# Mutating a nanobody against a YrhB domain-containing protein

The target, a YrhB domain-containing protein from Actinomycetes: MILRDAWHRAQEMLDSTIRVRHPVEIVICAVVEHETAWAFAYNTRPFLENADFLAGLVGNGPVVVPKNGDSPFLASSARPILEQLDQLDQLASEA

The starting nanobody, numbered sequentially: QVQLQESGGGLVQPGGSLRLSCAASGTTVLSNEMGWYRQAPGKERELVASIDLFGSTNYAESVEGRFTISRDNVKNTLYLQMNSLKPEDTAMYYCRDLYFKSWGQGTQVTVSS

Co-folded model of the target and the binder:
Amino acid sequence: MILRDAWHRAQEMLDSTIRVRHPVEIVICAVVEHETAWAFAYNTRPFLENADFLAGLVGNGPVVVPKNGDSPFLASSARPILEQLDQLDQLASEA
Amino acid sequence: QVQLQESGGGLVQPGGSLRLSCAASGTTVLSNEMGWYRQAPGKERELVASIDLFGSTNYAESVEGRFTISRDNVKNTLYLQMNSLKPEDTAMYYCRDLYFKSWGQGTQVTVSS
């Protein structure tokens, strides 16, 4: 799976889940690649571009897109994303 | 926190060219949107050009056709090729990263005969 495909899957998930509840535009703002998955940070455009903290999302964990084609999911916001991706990478390497 | 380091500014005659670089360090995260801004004395910073992770670009009308933004995701480096420079392009040029909302220190571009 290449970055463009993973990005589209993450965007689709955001559009169908978070954007439905938040009419303000949701933008993927950064990406991290790990061995077995991609992780996408996101927030609202006013927050990202204009520091409008009242428009921003709070407590939103990143979207994880597994490279093996498994369904995207939201990671926990309570743990560092790199630790969560390391755990996912270890599980994939044991397969 | 990402650190941004601009370079490539200088003094050039009208009609000349310069290439600005912005190296991002201290992270393995690729920001979706990065951009170049400029600030002339007594004016506010203004967007000059932006580029997303997949190469979609946006330019201020005053620079369109003369400036080209590009990025190298492997080096995490942003570029601005400036051609056909005019005295009106004289400004401090800043790199910006949307995700970290970081600014560099700036690099001076002076276009003077």

All structures and binding outcomes here are computed predictions, not laboratory measurements.

## Asn32 to Tyr, Asp52 to Phe, Tyr99 to Pro

Are these binder mutations good or bad for binding? Very bad, by prediction: no reliable pose emerges. Originally, Asn32 in CDR1 hydrogen-bonds to the backbone of target Ile28 and Cys29, Tyr99 in CDR3 rests on target Cys29, Ala30 and Ala41, and Asp52 in CDR2 makes no steady contact. Any of the three mutations could be responsible.

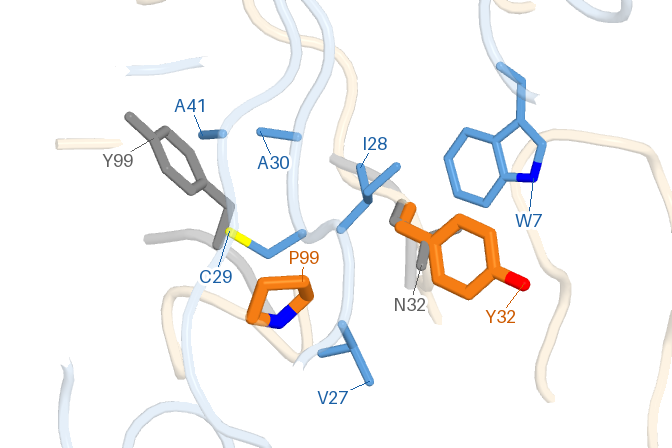
Asn32 to Tyr and Tyr99 to Pro near target Trp7, Cys29 and Ala41, with old side chains gray, new ones orange and target residues blue. In every panel, a dashed line is a polar contact in that particular model; some don't hold up in repeat predictions, and the text doesn't count them.

## Ser31 to Lys

How does this CDR1 mutation rate? Most likely very harmful, since the model cannot place the binder with confidence. Ser31 only grazes target Cys29 and Ala30, so a long, charged side chain may fit poorly there.

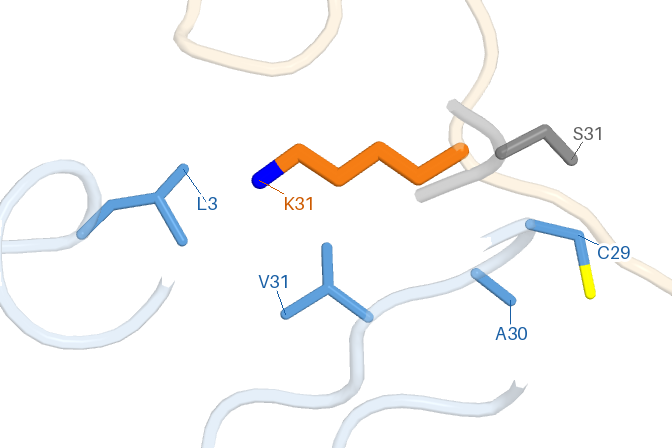
Ser31 to Lys beside target Cys29 and Ala30.

## Ser31 to Asp

Does binding go down with aspartate instead? Yes, predicted binding falls steeply, again without a dependable pose. Both charges fare badly, suggesting that this spot dislikes charge or that serine helps shape the loop.

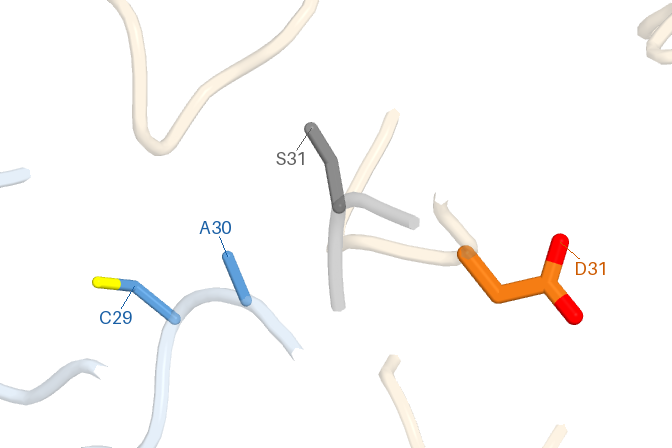
Ser31 to Asp, overlaid on the earlier pose, near target Cys29 and Ala30.

## Tyr99 to Gln

Does glutamine here sacrifice binding strength? Yes, a great deal in the prediction, and the pose becomes uncertain. Tyrosine's ring covers the target's small Cys29, Ala30 and Ala41, which a flexible, polar amide probably cannot do as well.

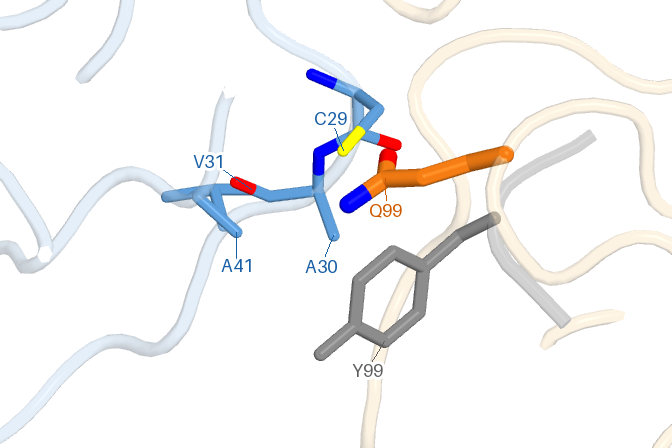
Tyr99 to Gln, overlaid on the earlier pose, near target Cys29, Ala30 and Ala41.

## Asn32 to Trp, Phe54 to Leu, Leu98 to Gly

How well does the binder bind after these mutations? Probably better than before, and this becomes the working design. Trp32 gives up asparagine's hydrogen bond to target Ile28 but keeps the backbone bond to Cys29, and packs against Ile28 and Val31 as well as Trp7 and Cys29. In CDR2, Leu54 meets target Leu3, Arg4 and Trp7, as phenylalanine did. In CDR3, Gly98 abandons leucine's contacts with target Leu48 and Glu49.

Binder Glu33 also loses both a salt bridge to target Arg45 and an unfavorable closeness to Glu49. Broader nonpolar packing at 32 may explain the gain, but no mutation is isolated.

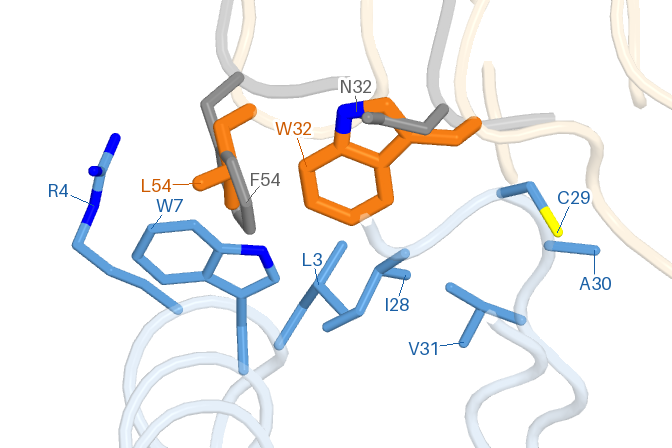
Asn32 to Trp and Phe54 to Leu against target Leu3, Arg4, Trp7 and Ile28 through Val31.

## Thr28 to Trp

Is tryptophan at this CDR1 position good or bad? It is predicted to be very bad, leaving no trustworthy pose. Thr28 just brushes target Val31 and Leu82, and there may be no room for a double ring.

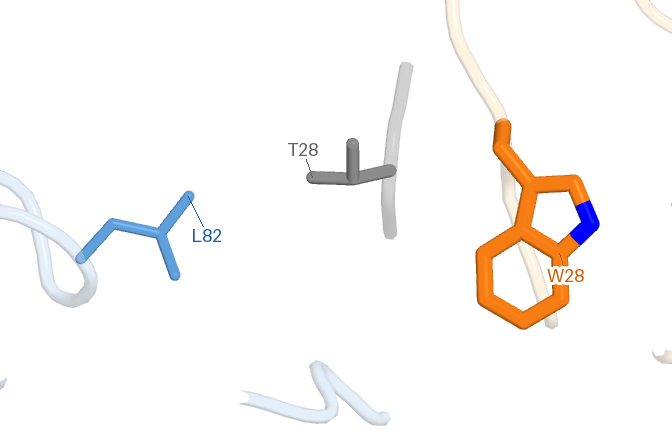
Thr28 to Trp, overlaid on the earlier pose, near target Leu82.

## Val29 to Ile, Leu30 to Gly, Leu53 to Phe

How do these mutations rate? Very harmful, most likely, with no convincing modelled complex. In the working design, Val29 touches target Val32, Leu30 pairs its backbone with target Val31, and Leu53 meets target Leu3 and Val31. Glycine might loosen that pairing, though the effects cannot be separated.

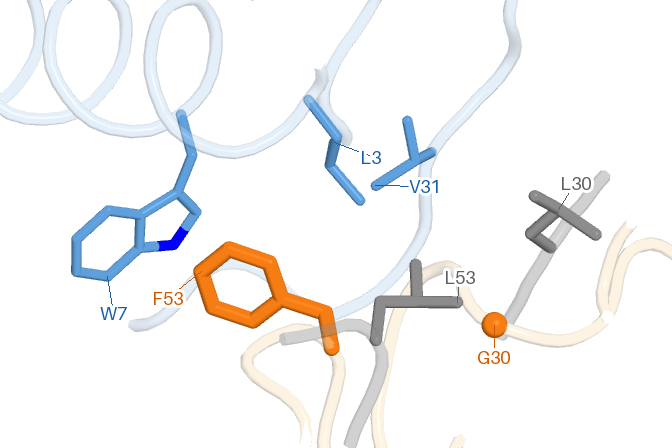
Leu53 to Phe and Leu30 to Gly, overlaid on the earlier pose, near target Leu3, Trp7 and Val31.

## Tyr99 to Met

Does binding drop with methionine at 99? Yes, it is expected to drop sharply. Here tyrosine touches target Cys29 and Ala30, whereas methionine reaches only Ala30. Being nonpolar seems insufficient, so the flat ring probably matters.

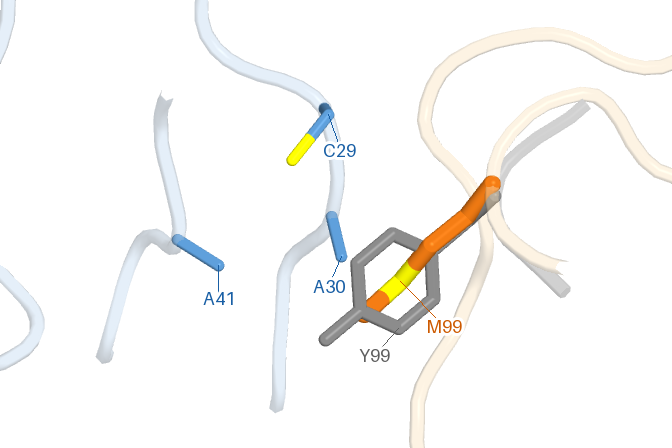
Tyr99 to Met beside target Cys29, Ala30 and Ala41.

## Leu30 to Val, Ser31 to Arg, Leu54 to Val

Do these mutations cost binding strength? Yes, the predicted cost is large, and no clear pose remains. Arg31 echoes the earlier charged replacements, but the shorter Val54 might also miss leucine's contacts with target Leu3, Arg4 and Trp7.

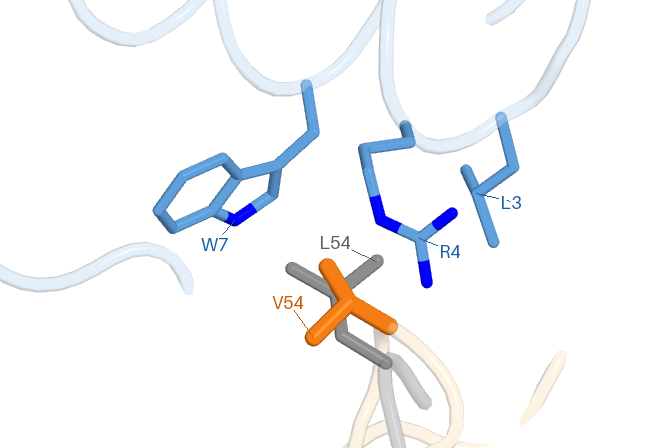
Leu54 to Val near target Leu3, Arg4 and Trp7.

## Val29 to Trp

How well does the binder bind with tryptophan at this CDR1 position? Probably better, and Trp29 joins the working design. Valine reaches only target Val32. Tryptophan spreads across the strand residues Ala30, Val31, Val32, Ala39, Phe40 and Ala41, plus Pro62 and Ile81, apparently filling a nonpolar hollow that valine leaves mostly empty. Binder Thr28 also settles against target Leu82, and Tyr99 regains Ala41.

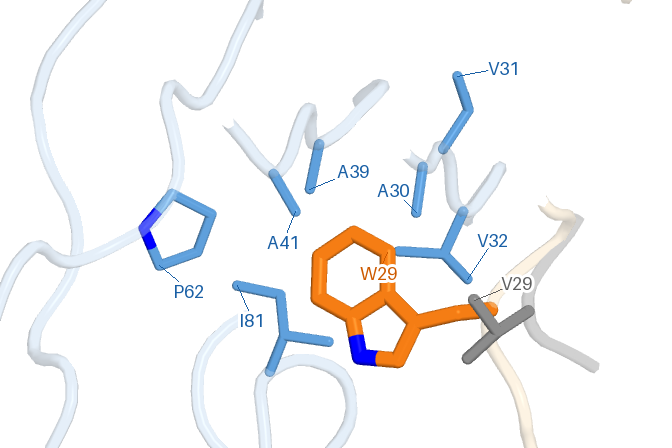
Val29 to Trp among target Val32, Ala39, Ala41, Pro62 and Ile81.

## Thr28 to Ile, Trp29 to Val, Trp32 to Tyr

Are these CDR1 mutations good or bad? Very bad, according to the model, which finds no secure pose. Reversing the gain at 29 probably contributes, although disturbing Thr28 against target Leu82, or Trp32 against target Trp7 and the neighboring strand, could add to it.

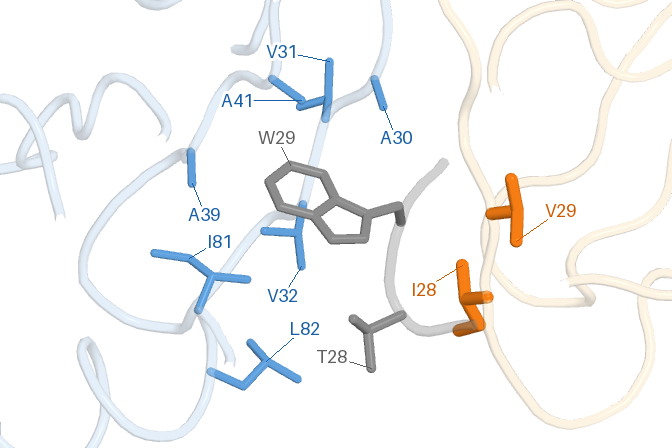
Trp29 to Val and Thr28 to Ile, overlaid on the earlier pose, near target Val32, Ile81 and Leu82.

## Thr28 to Ser, Leu30 to Val, Tyr99 to Lys

How does this combination rate? Harmful, most likely. Ser28 still touches target Leu82, and Val30 keeps the backbone bond to Val31. Lys99 retains target Cys29 and Ala30 but loses Ala41, making it the likeliest cause, though an unproven one.

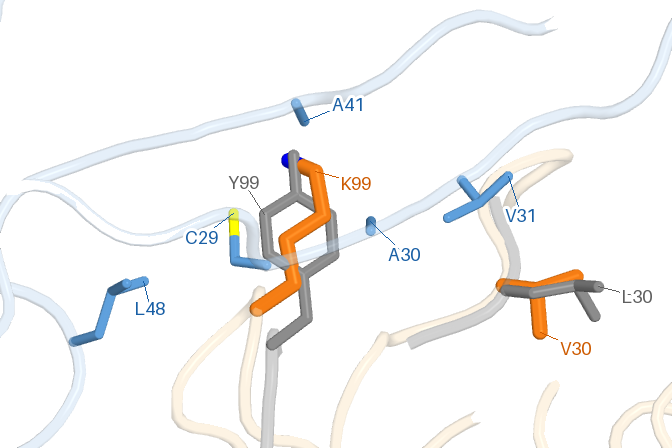
Tyr99 to Lys and Leu30 to Val near target Cys29, Ala30, Val31 and Ala41.

## Lys101 to Ile

Does this CDR3 mutation lower binding? No, predicted binding rises, and the working design takes on Ile101. Lysine lies against target Leu48, while isoleucine contacts both Phe47 and Leu48. An uncharged, branched side chain plausibly suits these oily helix residues better. Binder Arg96 also gains a hydrogen bond to the backbone of target Leu48, though Trp32 loses touch with Val31.

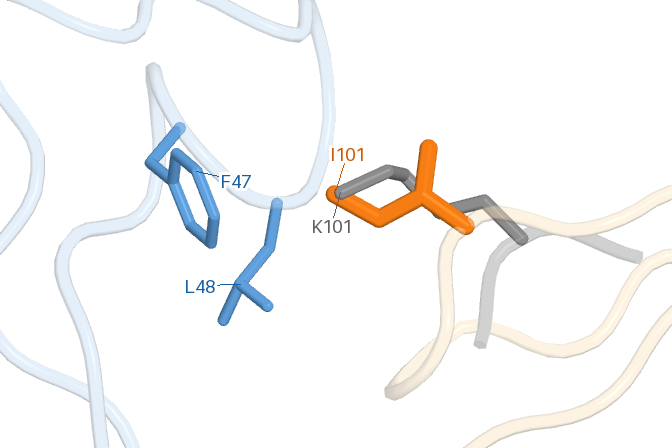
Lys101 to Ile against target Phe47 and Leu48.

## Ser31 to Gly, Leu54 to Ile, Tyr99 to Glu

Is binding strength sacrificed here? Yes, heavily in the prediction, with no credible pose. Glu99 swaps the ring over target Cys29, Ala30 and Ala41 for a charge. Gly31 may also loosen CDR1, and Ile54 may fit differently against the target's first helix, so the cause stays open.

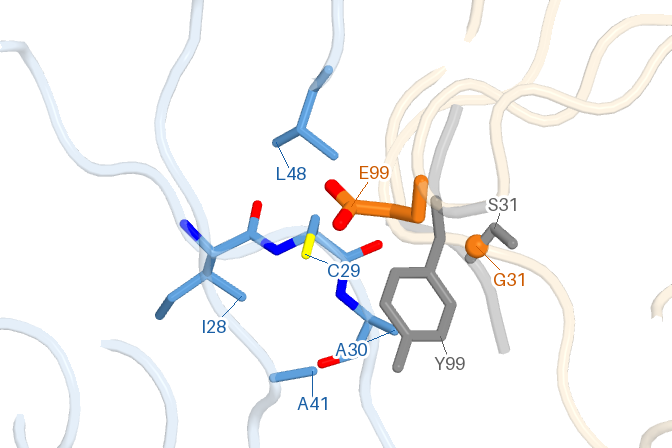
Tyr99 to Glu and Ser31 to Gly, overlaid on the earlier pose, near target Cys29, Ala30 and Ala41.

## Gly98 to His

How well does the binder bind with histidine at 98? Probably less well. Glycine skims target Leu48, and histidine merely skims Glu49. Binder Trp32 recovers target Val31, but Arg96 loses its hydrogen bond to Leu48, suggesting that the added side chain unsettles CDR3.

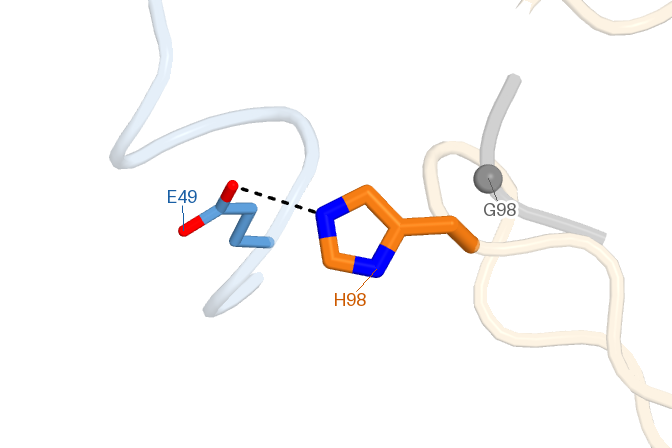
Gly98 to His near target Glu49.

## Leu30 to Arg, Leu54 to Ile, Arg96 to Lys

Are these mutations good or bad for binding? The prediction is very bad. Arg30 keeps the backbone bond to target Val31. Ile54 loses target Leu3 but keeps Arg4 and Trp7, adding a backbone hydrogen bond to Arg4. Lys96 fails to reproduce arginine's bond to target Leu48. These modest contact changes do not fully explain so large a loss.

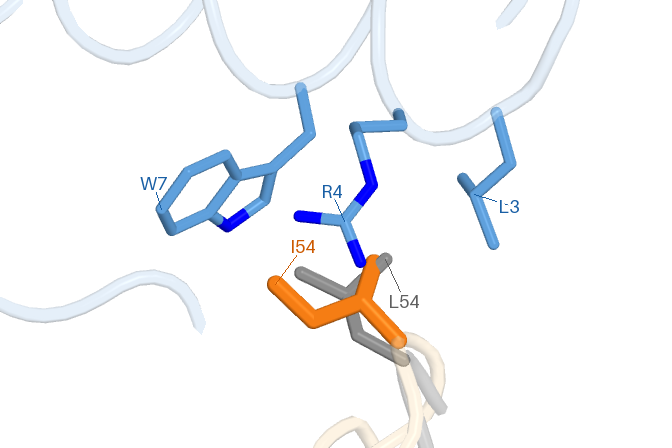
Leu54 to Ile beside target Leu3, Arg4 and Trp7.

## Leu30 to Trp, Leu54 to Ile, Arg96 to Glu

How does this set rate? Very harmful, most likely. Trp30 keeps the backbone bond and gains packing on target Trp7 and Ile28 through Val31, but the binder shifts. Ile54 and Glu96 make no lasting contact, Thr28 leaves target Leu82, and Trp29 loses Ala30 and Val31. New hydrogen bonds from binder Thr27 and Thr28 to the backbone of target Glu33 apparently cannot compensate.

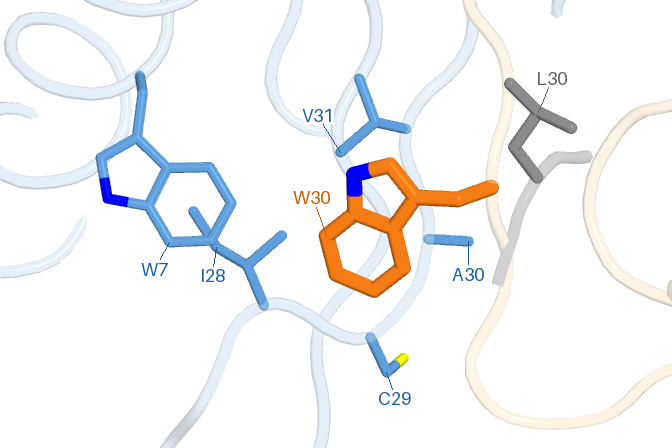
Leu30 to Trp against target Trp7 and Ile28 through Val31.

## What this target wants from a binder

The best design carries Val29 to Trp, Asn32 to Trp, Phe54 to Leu, Leu98 to Gly and Lys101 to Ile. It is predicted to bind far better than the start, with a confidently modelled interface.

Its sequence: QVQLQESGGGLVQPGGSLRLSCAASGTTWLSWEMGWYRQAPGKERELVASIDLLGSTNYAESVEGRFTISRDNVKNTLYLQMNSLKPEDTAMYYCRDGYFISWGQGTQVTVSS

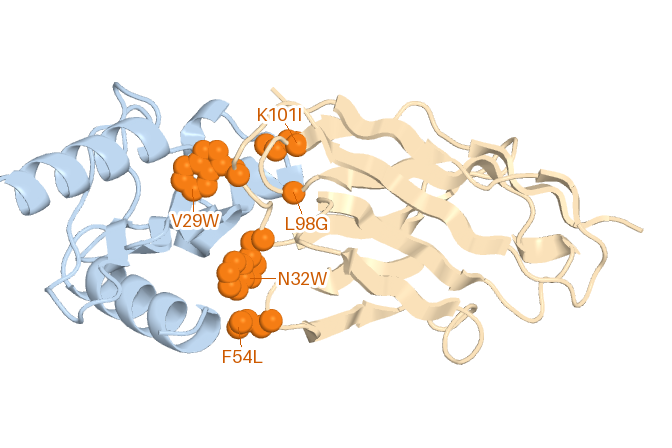
The final complex, with the target pale blue, the binder pale orange and the mutated side chains as orange spheres.

The predictions favor nonpolar packing around backbone hydrogen bonds from binder positions 30 and 32 to target Val31 and Cys29. They favor tryptophan at 29, between the target's strands and Ile81, the aromatic Tyr99 over Cys29, Ala30 and Ala41, and a nonpolar Ile101 against Phe47 and Leu48. Trp32 and Leu54 cover target Trp7, Leu53 meets Val31, and Arg96 bonds to the Leu48 backbone, though none of these four is tested alone.

The predictions also favor keeping the small Thr28, Ser31 and Gly98, and avoiding charge at 31, great bulk at 28 and loss of the ring at 99. Large side chains appear to pay only where the target has room and the surrounding contacts largely survive.